The target is the molybdopterin synthase sulfur carrier subunit, and the binder is a nanobody, numbered sequentially along its chain rather than by an antibody scheme.

Target sequence: MIRVLLFANLQEEAGRSELQIEKENITVAELKDIVATEYNVPVLAPIMVAINEEYANEDDTIQSGDVVALIPPVSGG

Starting nanobody: QVQLQESGGGLVQAGGSLRLSCAAAGRTSSIATMGWFRQAPGKEREFVGTMFLPNGATYYADSVKGRFIISRDNAKNTVYLQMNSLKPEDTAVYYCAALSVVISEIKAEEYWGQGTQVTVSS

Predicted structure:
């Protein structure tokens, strides 16, 4: 179980502050795709990702039990 | 908790350049992103560009890509918008904005400056 924390406008678009994803050993890029396609949260805009409170790159891997924060730019809204 | 102050706006001829500054004060350690928006007369406010402060990555609206450059001075907690090859269509009030994030508390808060006018004459 990967916990995905949604901030700012991502939280508003999803209607919730957190997603639980039953995956393991996936990349940041793969996680973004899952969130966009399976949860209908449009994370196609530029996004900063943190894994267990450390900022990560697209190729970094996420394991079961990790907490992943998705941080969008300021949205104006 | 965070105050943003823009400066550097003014009148410039088409084809010219101008550099805007946005100084952050207060509790700046939790700022995750800083960016620029603009609002032209009769139009909605639009995204210009942003920087993710932890890694310095920048992203721009298509209308300014290649002409505008965001940079920063960490020692002064300041982000810059270098505007080159200016067009009359760039005329707007430019706003600095920041997103403060404390991941451990699952909290985010937006902060905005008061805006600075940029006018590009033909």
């Amino acid at each position: 179980m990967i916990r995905v924390l949604l901030f700012a406008n991502l939280q508003e678009e999803a209607g919730r502050s957190e997603l639980q994803i039953e995956k393991e050993n996936i990349t940041v890029a793969e996680l973004k795709d899952i969130v966009a396609t399976e949860y209908n949260v449009p994370v196609l805009a530029p996004i900063m990702v943190a894994i267990n409170e450390e900022y990560a790159n697209e190729d970094d891997t996420i394991q079961s039990g990790d907490v992943v924060a998705l941080i969008p730019p300021v949205s104006g809204g | 908790q965070v105050q943003l102050q823009e400066s550097g706006g003014g009148l410039v001829q088409a084809g010219g350049s101008l550099r805007l500054s946005c100084a952050a004060a207060g509790r700046t350690s939790s700022i995750a992103t800083m960016g620029w928006f603009r609002q032209a007369p009769g139009k909605e406010r639009e995204f210009v560009g942003t920087m993710f402060l932890p890694n310095g990555a920048t992203y721009y609206a298509d209308s300014v890509k290649g002409r505008f450059i965001i940079s920063r001075d960490n020692a002064k907690n300041t982000v810059y918008l270098q505007m080159n090859s200016l067009k009359p269509e760039d005329t707007a009030v430019y706003y600095c904005a920041a997103l403060s994030v404390v991941i451990s508390e699952i909290k985010a808060e937006e902060y905005w400056g008061q805006g600075t006018q940029v006018t590009v004459s033909s």

In the starting design, the nanobody's CDR3 lies across the target's strand residues Leu5, Phe7, Ala69 and Ile71. Phe52 of CDR2 covers the target's Pro46, Ile47, Met48 and Pro73. The target's tail, from Pro73 to Gly76, runs past the binder's Thr33, Phe37, Glu110 and Trp112. All structures here are computed, and each change in binding reflects how a structure prediction model scores the interface, with nothing measured. Mutations are always in the nanobody.

What happens if we change threonine 33 to isoleucine, tyrosine 59 to aspartate, leucine 99 to isoleucine and valine 101 to alanine? The mutant scores far below the start. The original residues touch the target's Pro73, Pro46, Ala8, Phe7 and Ile71, but the mutant cannot be placed reliably, so we cannot tell which mutation matters.

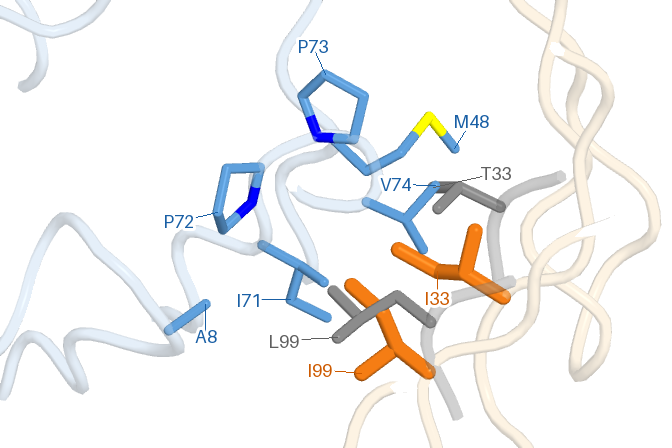
Leucine 99 to isoleucine and threonine 33 to isoleucine near the target's Ala8 and Ile71 to Val74, with old side chains gray, new ones orange and target residues blue. The close-ups each come from a single predicted structure, whose polar contacts are dashed; the discussion ignores those that don't recur across predictions.

How does isoleucine 106 to glutamate, in CDR3, fare? It is superior by the score and becomes the running best. Isoleucine lies against the target's Leu5 and Phe7. Glutamate gives up Phe7, keeps Leu5 and forms a salt bridge with the target's Arg3, which probably outweighs having the like charge of Glu18 nearby. Elsewhere, the binder's Thr33 gains a hydrogen bond to the target's Val74 backbone.

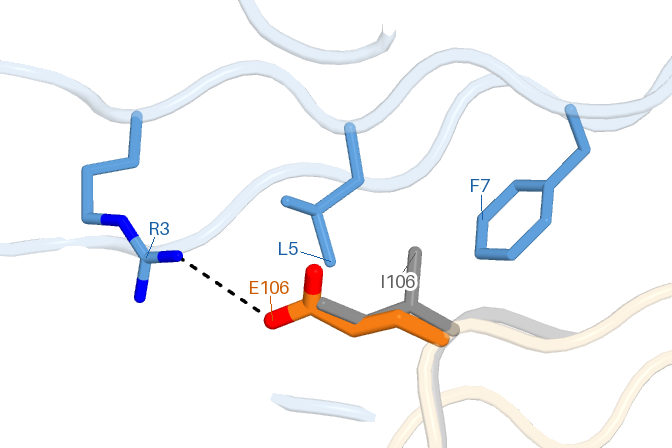
Isoleucine 106 to glutamate, with the target's Arg3, Leu5 and Phe7.

What about serine 104 to arginine, in the same loop? The score is about level, and the running best stands. Serine only grazes the target's Glu53, whereas arginine rests against it and forms a salt bridge. An exposed charge pair may gain little over contact with water.

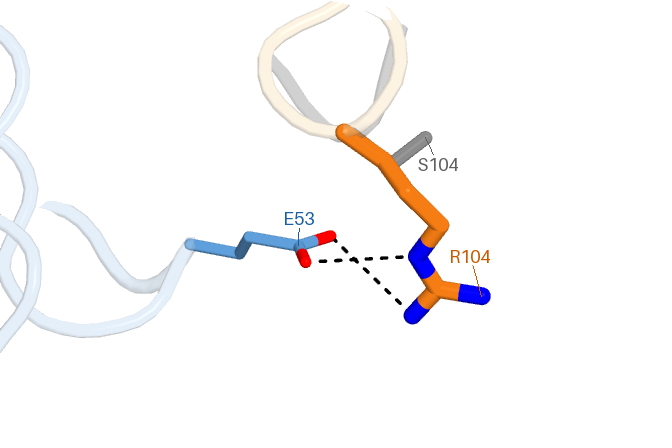
Serine 104 to arginine, with the target's Glu53.

Does valine 102 to arginine make a difference? Hardly any by the score, so it is not kept. Neither side chain makes lasting contact with the target, which likely explains the indifference.

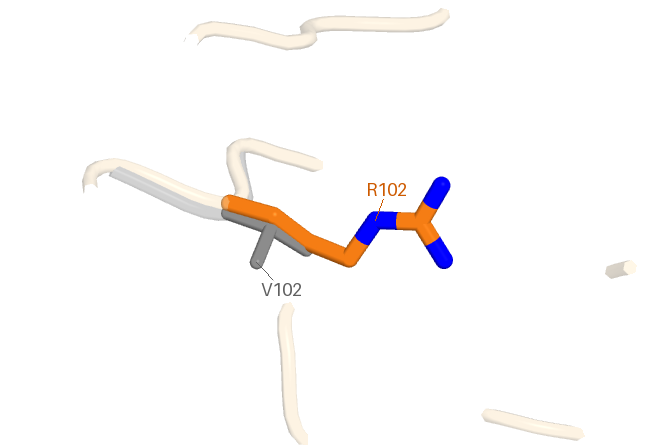
Valine 102 to arginine, with no target residue close enough to be drawn.

And threonine 50 to valine, in CDR2? The mutant scores about the same as the running best and is set aside. These similarly shaped residues both touch the target's Pro73, and the hydroxyl appears to add little.

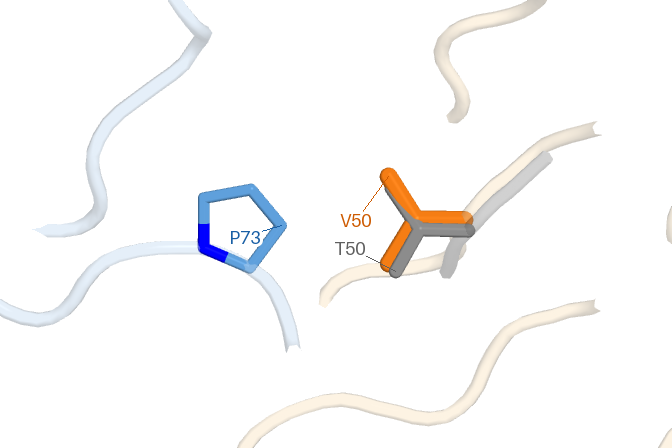
Threonine 50 to valine, with the target's Pro73.

What if threonine 50 to valine, valine 102 to arginine and serine 104 to arginine come together with alanine 108 to serine? This combination scores above the running best, and all four mutations carry forward. Val50 stays on the target's Pro73, Arg102 brushes Phe7 and Arg104 pairs with Glu53. Ser108 keeps alanine's contact with the target's Phe7 and adds a hydrogen bond to the Ala8 backbone. That bond is a tempting explanation, but the serine mutation is never tested alone, so the credit belongs to the set.

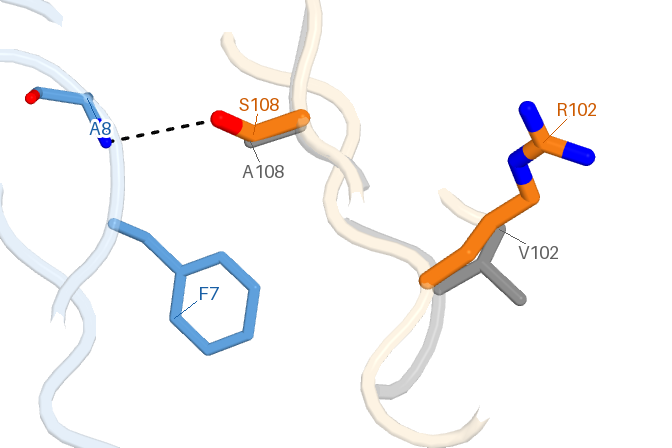
Alanine 108 to serine and valine 102 to arginine, with the target's Phe7 and Ala8.

Where do valine 50 to isoleucine, proline 54 to alanine, tyrosine 59 to leucine and arginine 104 to isoleucine take us? Far below the running best in score. Each position still touches the target, but the salt bridge to Glu53 disappears. The binder's Thr33 also loses the target's Pro73 and Val74, and its Ile103 loses Ile71. The fit seems to shift, though no single mutation can be blamed.

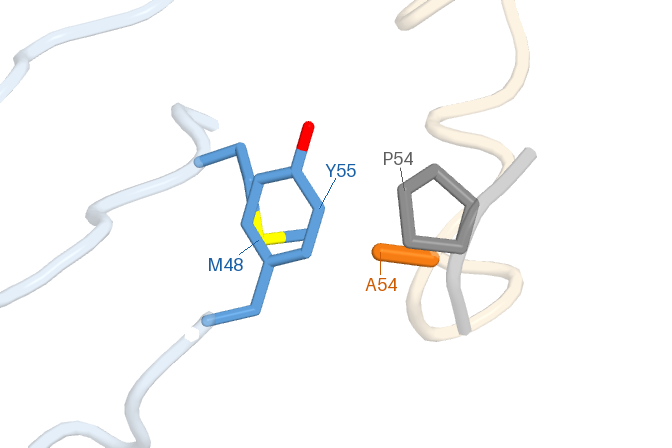
Proline 54 to alanine, with the target's Met48 and Tyr55.

How much does one methyl group matter, in serine 108 to threonine? It is expected to hurt binding greatly. Threonine still meets the target's Phe7 but loses the hydrogen bond to Ala8, while the binder's Leu99 leaves Ala8 and its Thr33 leaves the tail. Since alanine also works here without that bond, crowding by the branched side chain is the likelier cause.

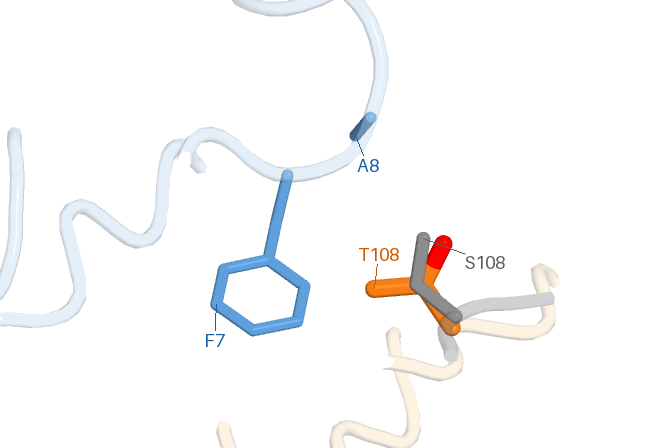
Serine 108 to threonine, with the target's Phe7 and Ala8.

Suppose we combine proline 54 to leucine, tyrosine 59 to asparagine, alanine 97 to threonine and arginine 102 to lysine? The result is far inferior by the score. The new residues keep their predecessors' partners, the target's Met48, Tyr55, Pro46, Val74 and Phe7, so their own contacts do not explain it. Some contacts appear elsewhere, but the binder's Thr33 again loses the tail and its Phe52 loses Pro72.

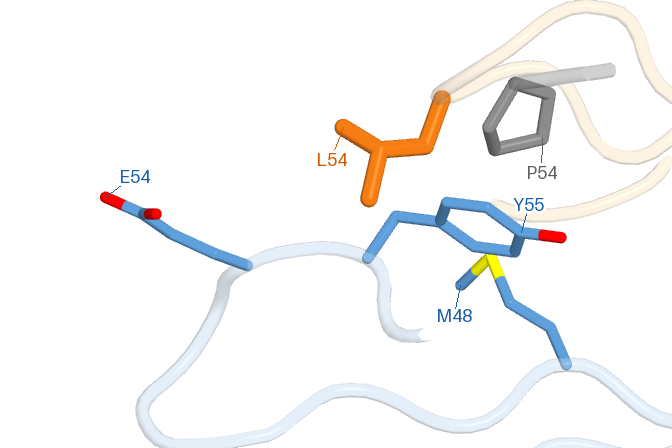
Proline 54 to leucine, with the target's Met48, Glu54 and Tyr55.

What does phenylalanine 52 to glycine do? It scores below the running best. The ring spans the target's Pro46, Ile47, Met48, Pro72 and Pro73, while glycine makes only slight contact with Met48. New framework contacts with the target's tail apparently cannot make up for uncovering this nonpolar patch.

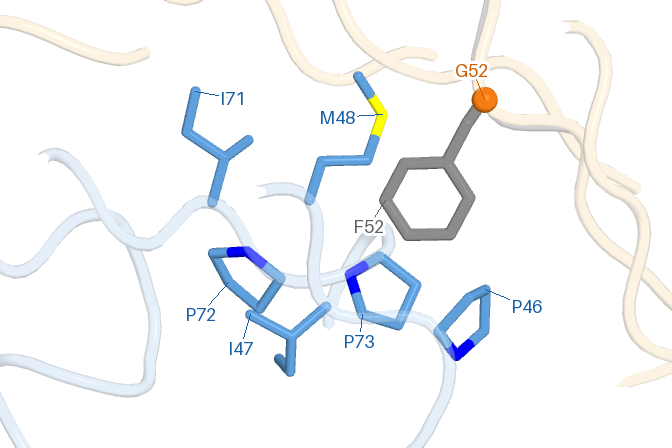
Phenylalanine 52 to glycine, with the target's Pro46 to Met48 and Ile71 to Pro73.

How about proline 54 to isoleucine, alanine 98 to isoleucine, leucine 99 to isoleucine and arginine 104 to tyrosine? Together they are expected to hurt badly. The old residues reach the target's Met48, Tyr55, Ala8, Pro72, Val74 and Glu53, but the mutant has no dependable docked position to compare. Isoleucine 99 also appears in the earlier mutant that could not be placed, which raises suspicion without proving anything.

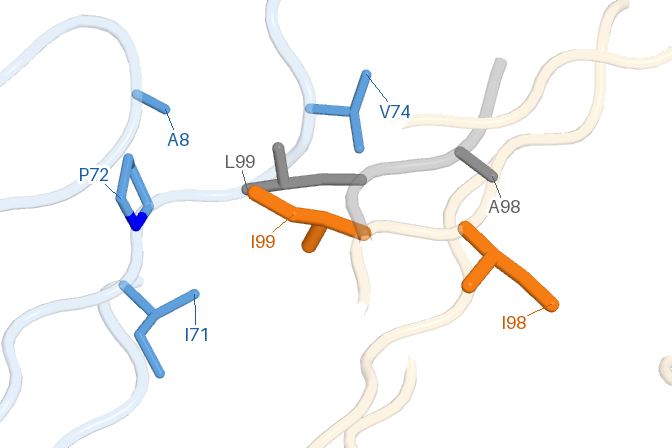
Leucine 99 to isoleucine and alanine 98 to isoleucine, with the target's Ala8, Ile71, Pro72 and Val74.

Does the interface notice tyrosine 59 to histidine? The score scarcely moves, and tyrosine stays. Both rings lie against the target's Pro46, so either flat side chain seems adequate.

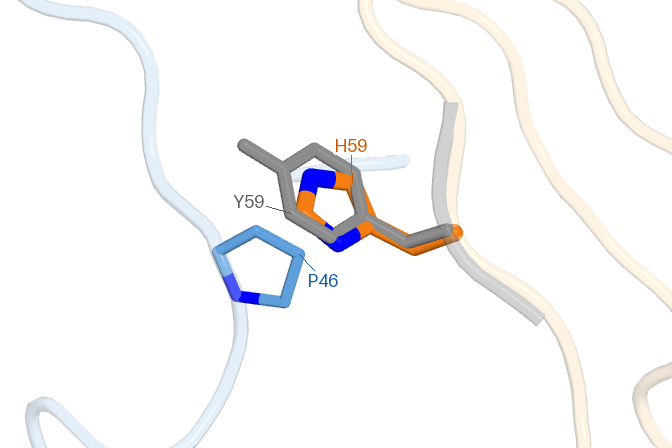
Tyrosine 59 to histidine, with the target's Pro46.

What follows from glutamate 106 to valine? The mutant is inferior by the score. Valine touches the target's Leu5 and Phe7, as isoleucine did, but cannot pair with Arg3. With both nonpolar residues scoring below glutamate, the salt bridge looks more valuable than the Phe7 contact.

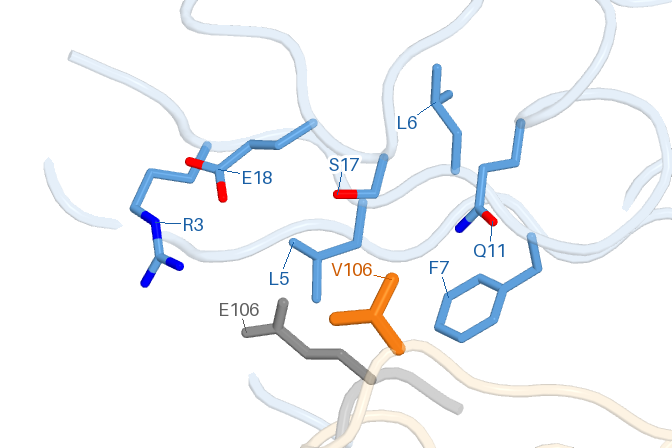
Glutamate 106 to valine, with target residues including Arg3, Leu5, Phe7 and Glu18.

What do we get from phenylalanine 52 to isoleucine? A score far below the running best. Of the ring's partners on the target, isoleucine keeps only Met48, and the binder's Thr33 and Leu99 lose contacts around Pro72 to Val74. Being nonpolar is apparently not enough. The drop is larger than with glycine, perhaps because a branched side chain disturbs its neighbors as well as leaving the patch bare.

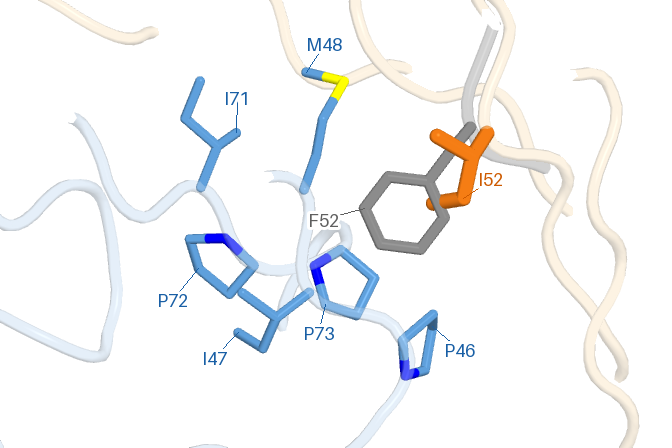
Phenylalanine 52 to isoleucine, with the target's Pro46 to Met48 and Ile71 to Pro73.

What if we reverse an earlier mutation, valine 50 to threonine? The score is essentially unchanged, and valine remains. Contact with the target's Pro73 persists, suggesting that valine contributes little to the earlier combined gain.

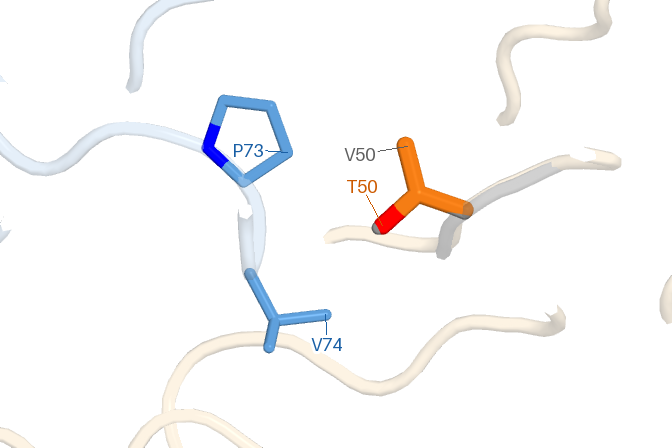
Valine 50 to threonine, with the target's Pro73 and Val74.

And threonine 33 to asparagine, in CDR1? It is expected to help, and the mutant becomes the running best. Threonine touches the target's Pro73 and hydrogen bonds to the Val74 backbone. Asparagine keeps both and adds a bond to the Pro72 backbone. Its amide can donate and accept hydrogen bonds, which probably suits this exposed stretch of main chain.

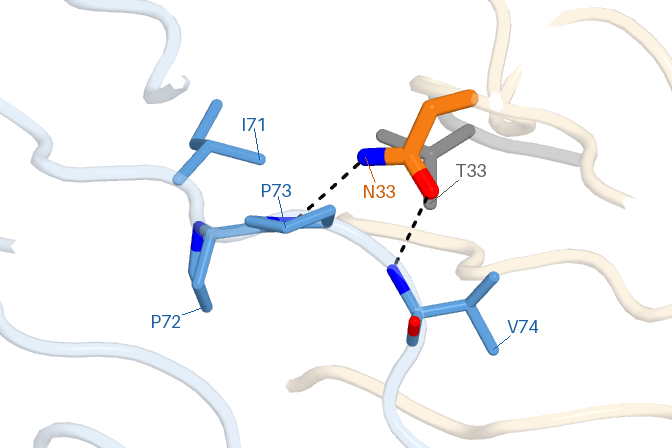
Threonine 33 to asparagine, with the target's Ile71 to Val74.

What comes of asparagine 33 to phenylalanine, arginine 104 to asparagine, glutamate 106 to leucine and glutamate 110 to phenylalanine? This mutant scores far below the running best, and its placement is too uncertain to read contacts. The mutations remove the side chains that pair with the target's Glu53 and Arg3 and that hydrogen bond along Pro72 to Gly76. That is a plausible cause, though their shares cannot be separated.

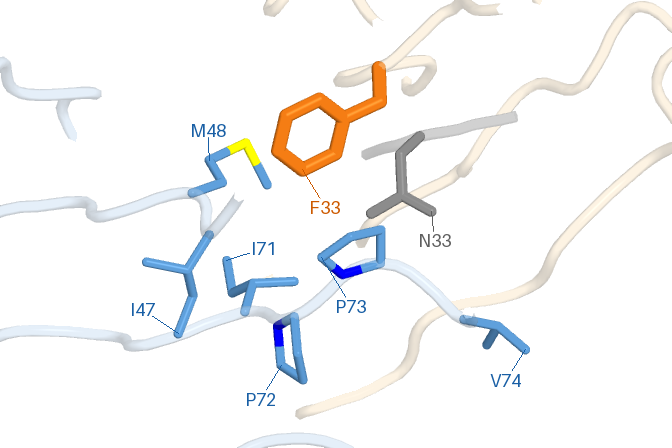
Asparagine 33 to phenylalanine, with the target's Ile47, Met48 and Ile71 to Val74.

The best design overall carries Asn33, Val50, Arg102, Arg104, Glu106 and Ser108. It scores far above the start, and its interface is predicted with confidence.

Final nanobody: QVQLQESGGGLVQAGGSLRLSCAAAGRTSSIANMGWFRQAPGKEREFVGVMFLPNGATYYADSVKGRFIISRDNAKNTVYLQMNSLKPEDTAVYYCAALSVRIREEKSEEYWGQGTQVTVSS

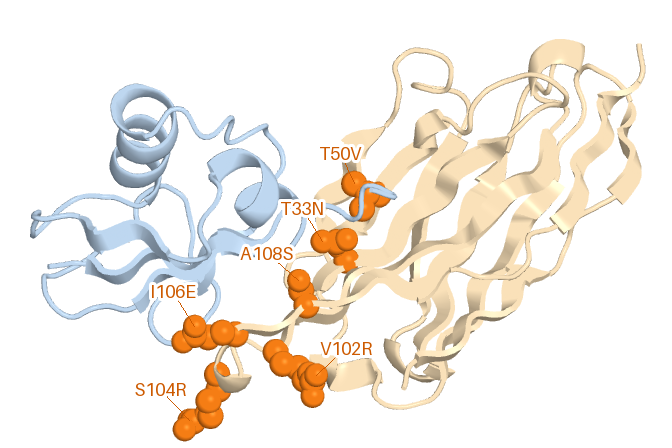
The whole final complex, with the target pale blue, the binder pale orange and side chains that differ from the start as orange spheres.

So what does this target want? The predictions favor an aromatic ring at binder position 52, covering the patch between the target's Pro46 and Pro73. They favor asparagine at 33 for the tail's backbone, glutamate at 106 facing Arg3, and a small, unbranched residue at 108 beside Phe7 and Ala8. The binder's nonpolar Phe37, Leu99, Val101 and Ile103 and its hydrogen-bonding Glu110 also line the modelled interface, though none is tested alone.

There is more latitude at binder position 50 (threonine or valine), 59 (tyrosine or histidine), 102 (valine or arginine) and 104 (serine or arginine). The predictions disfavor losing the ring at 52, branching at 108 and a nonpolar residue at 106. They also counsel caution with combinations that pull residue 33 away from the target's tail, a recurring feature of the lowest-scoring mutants.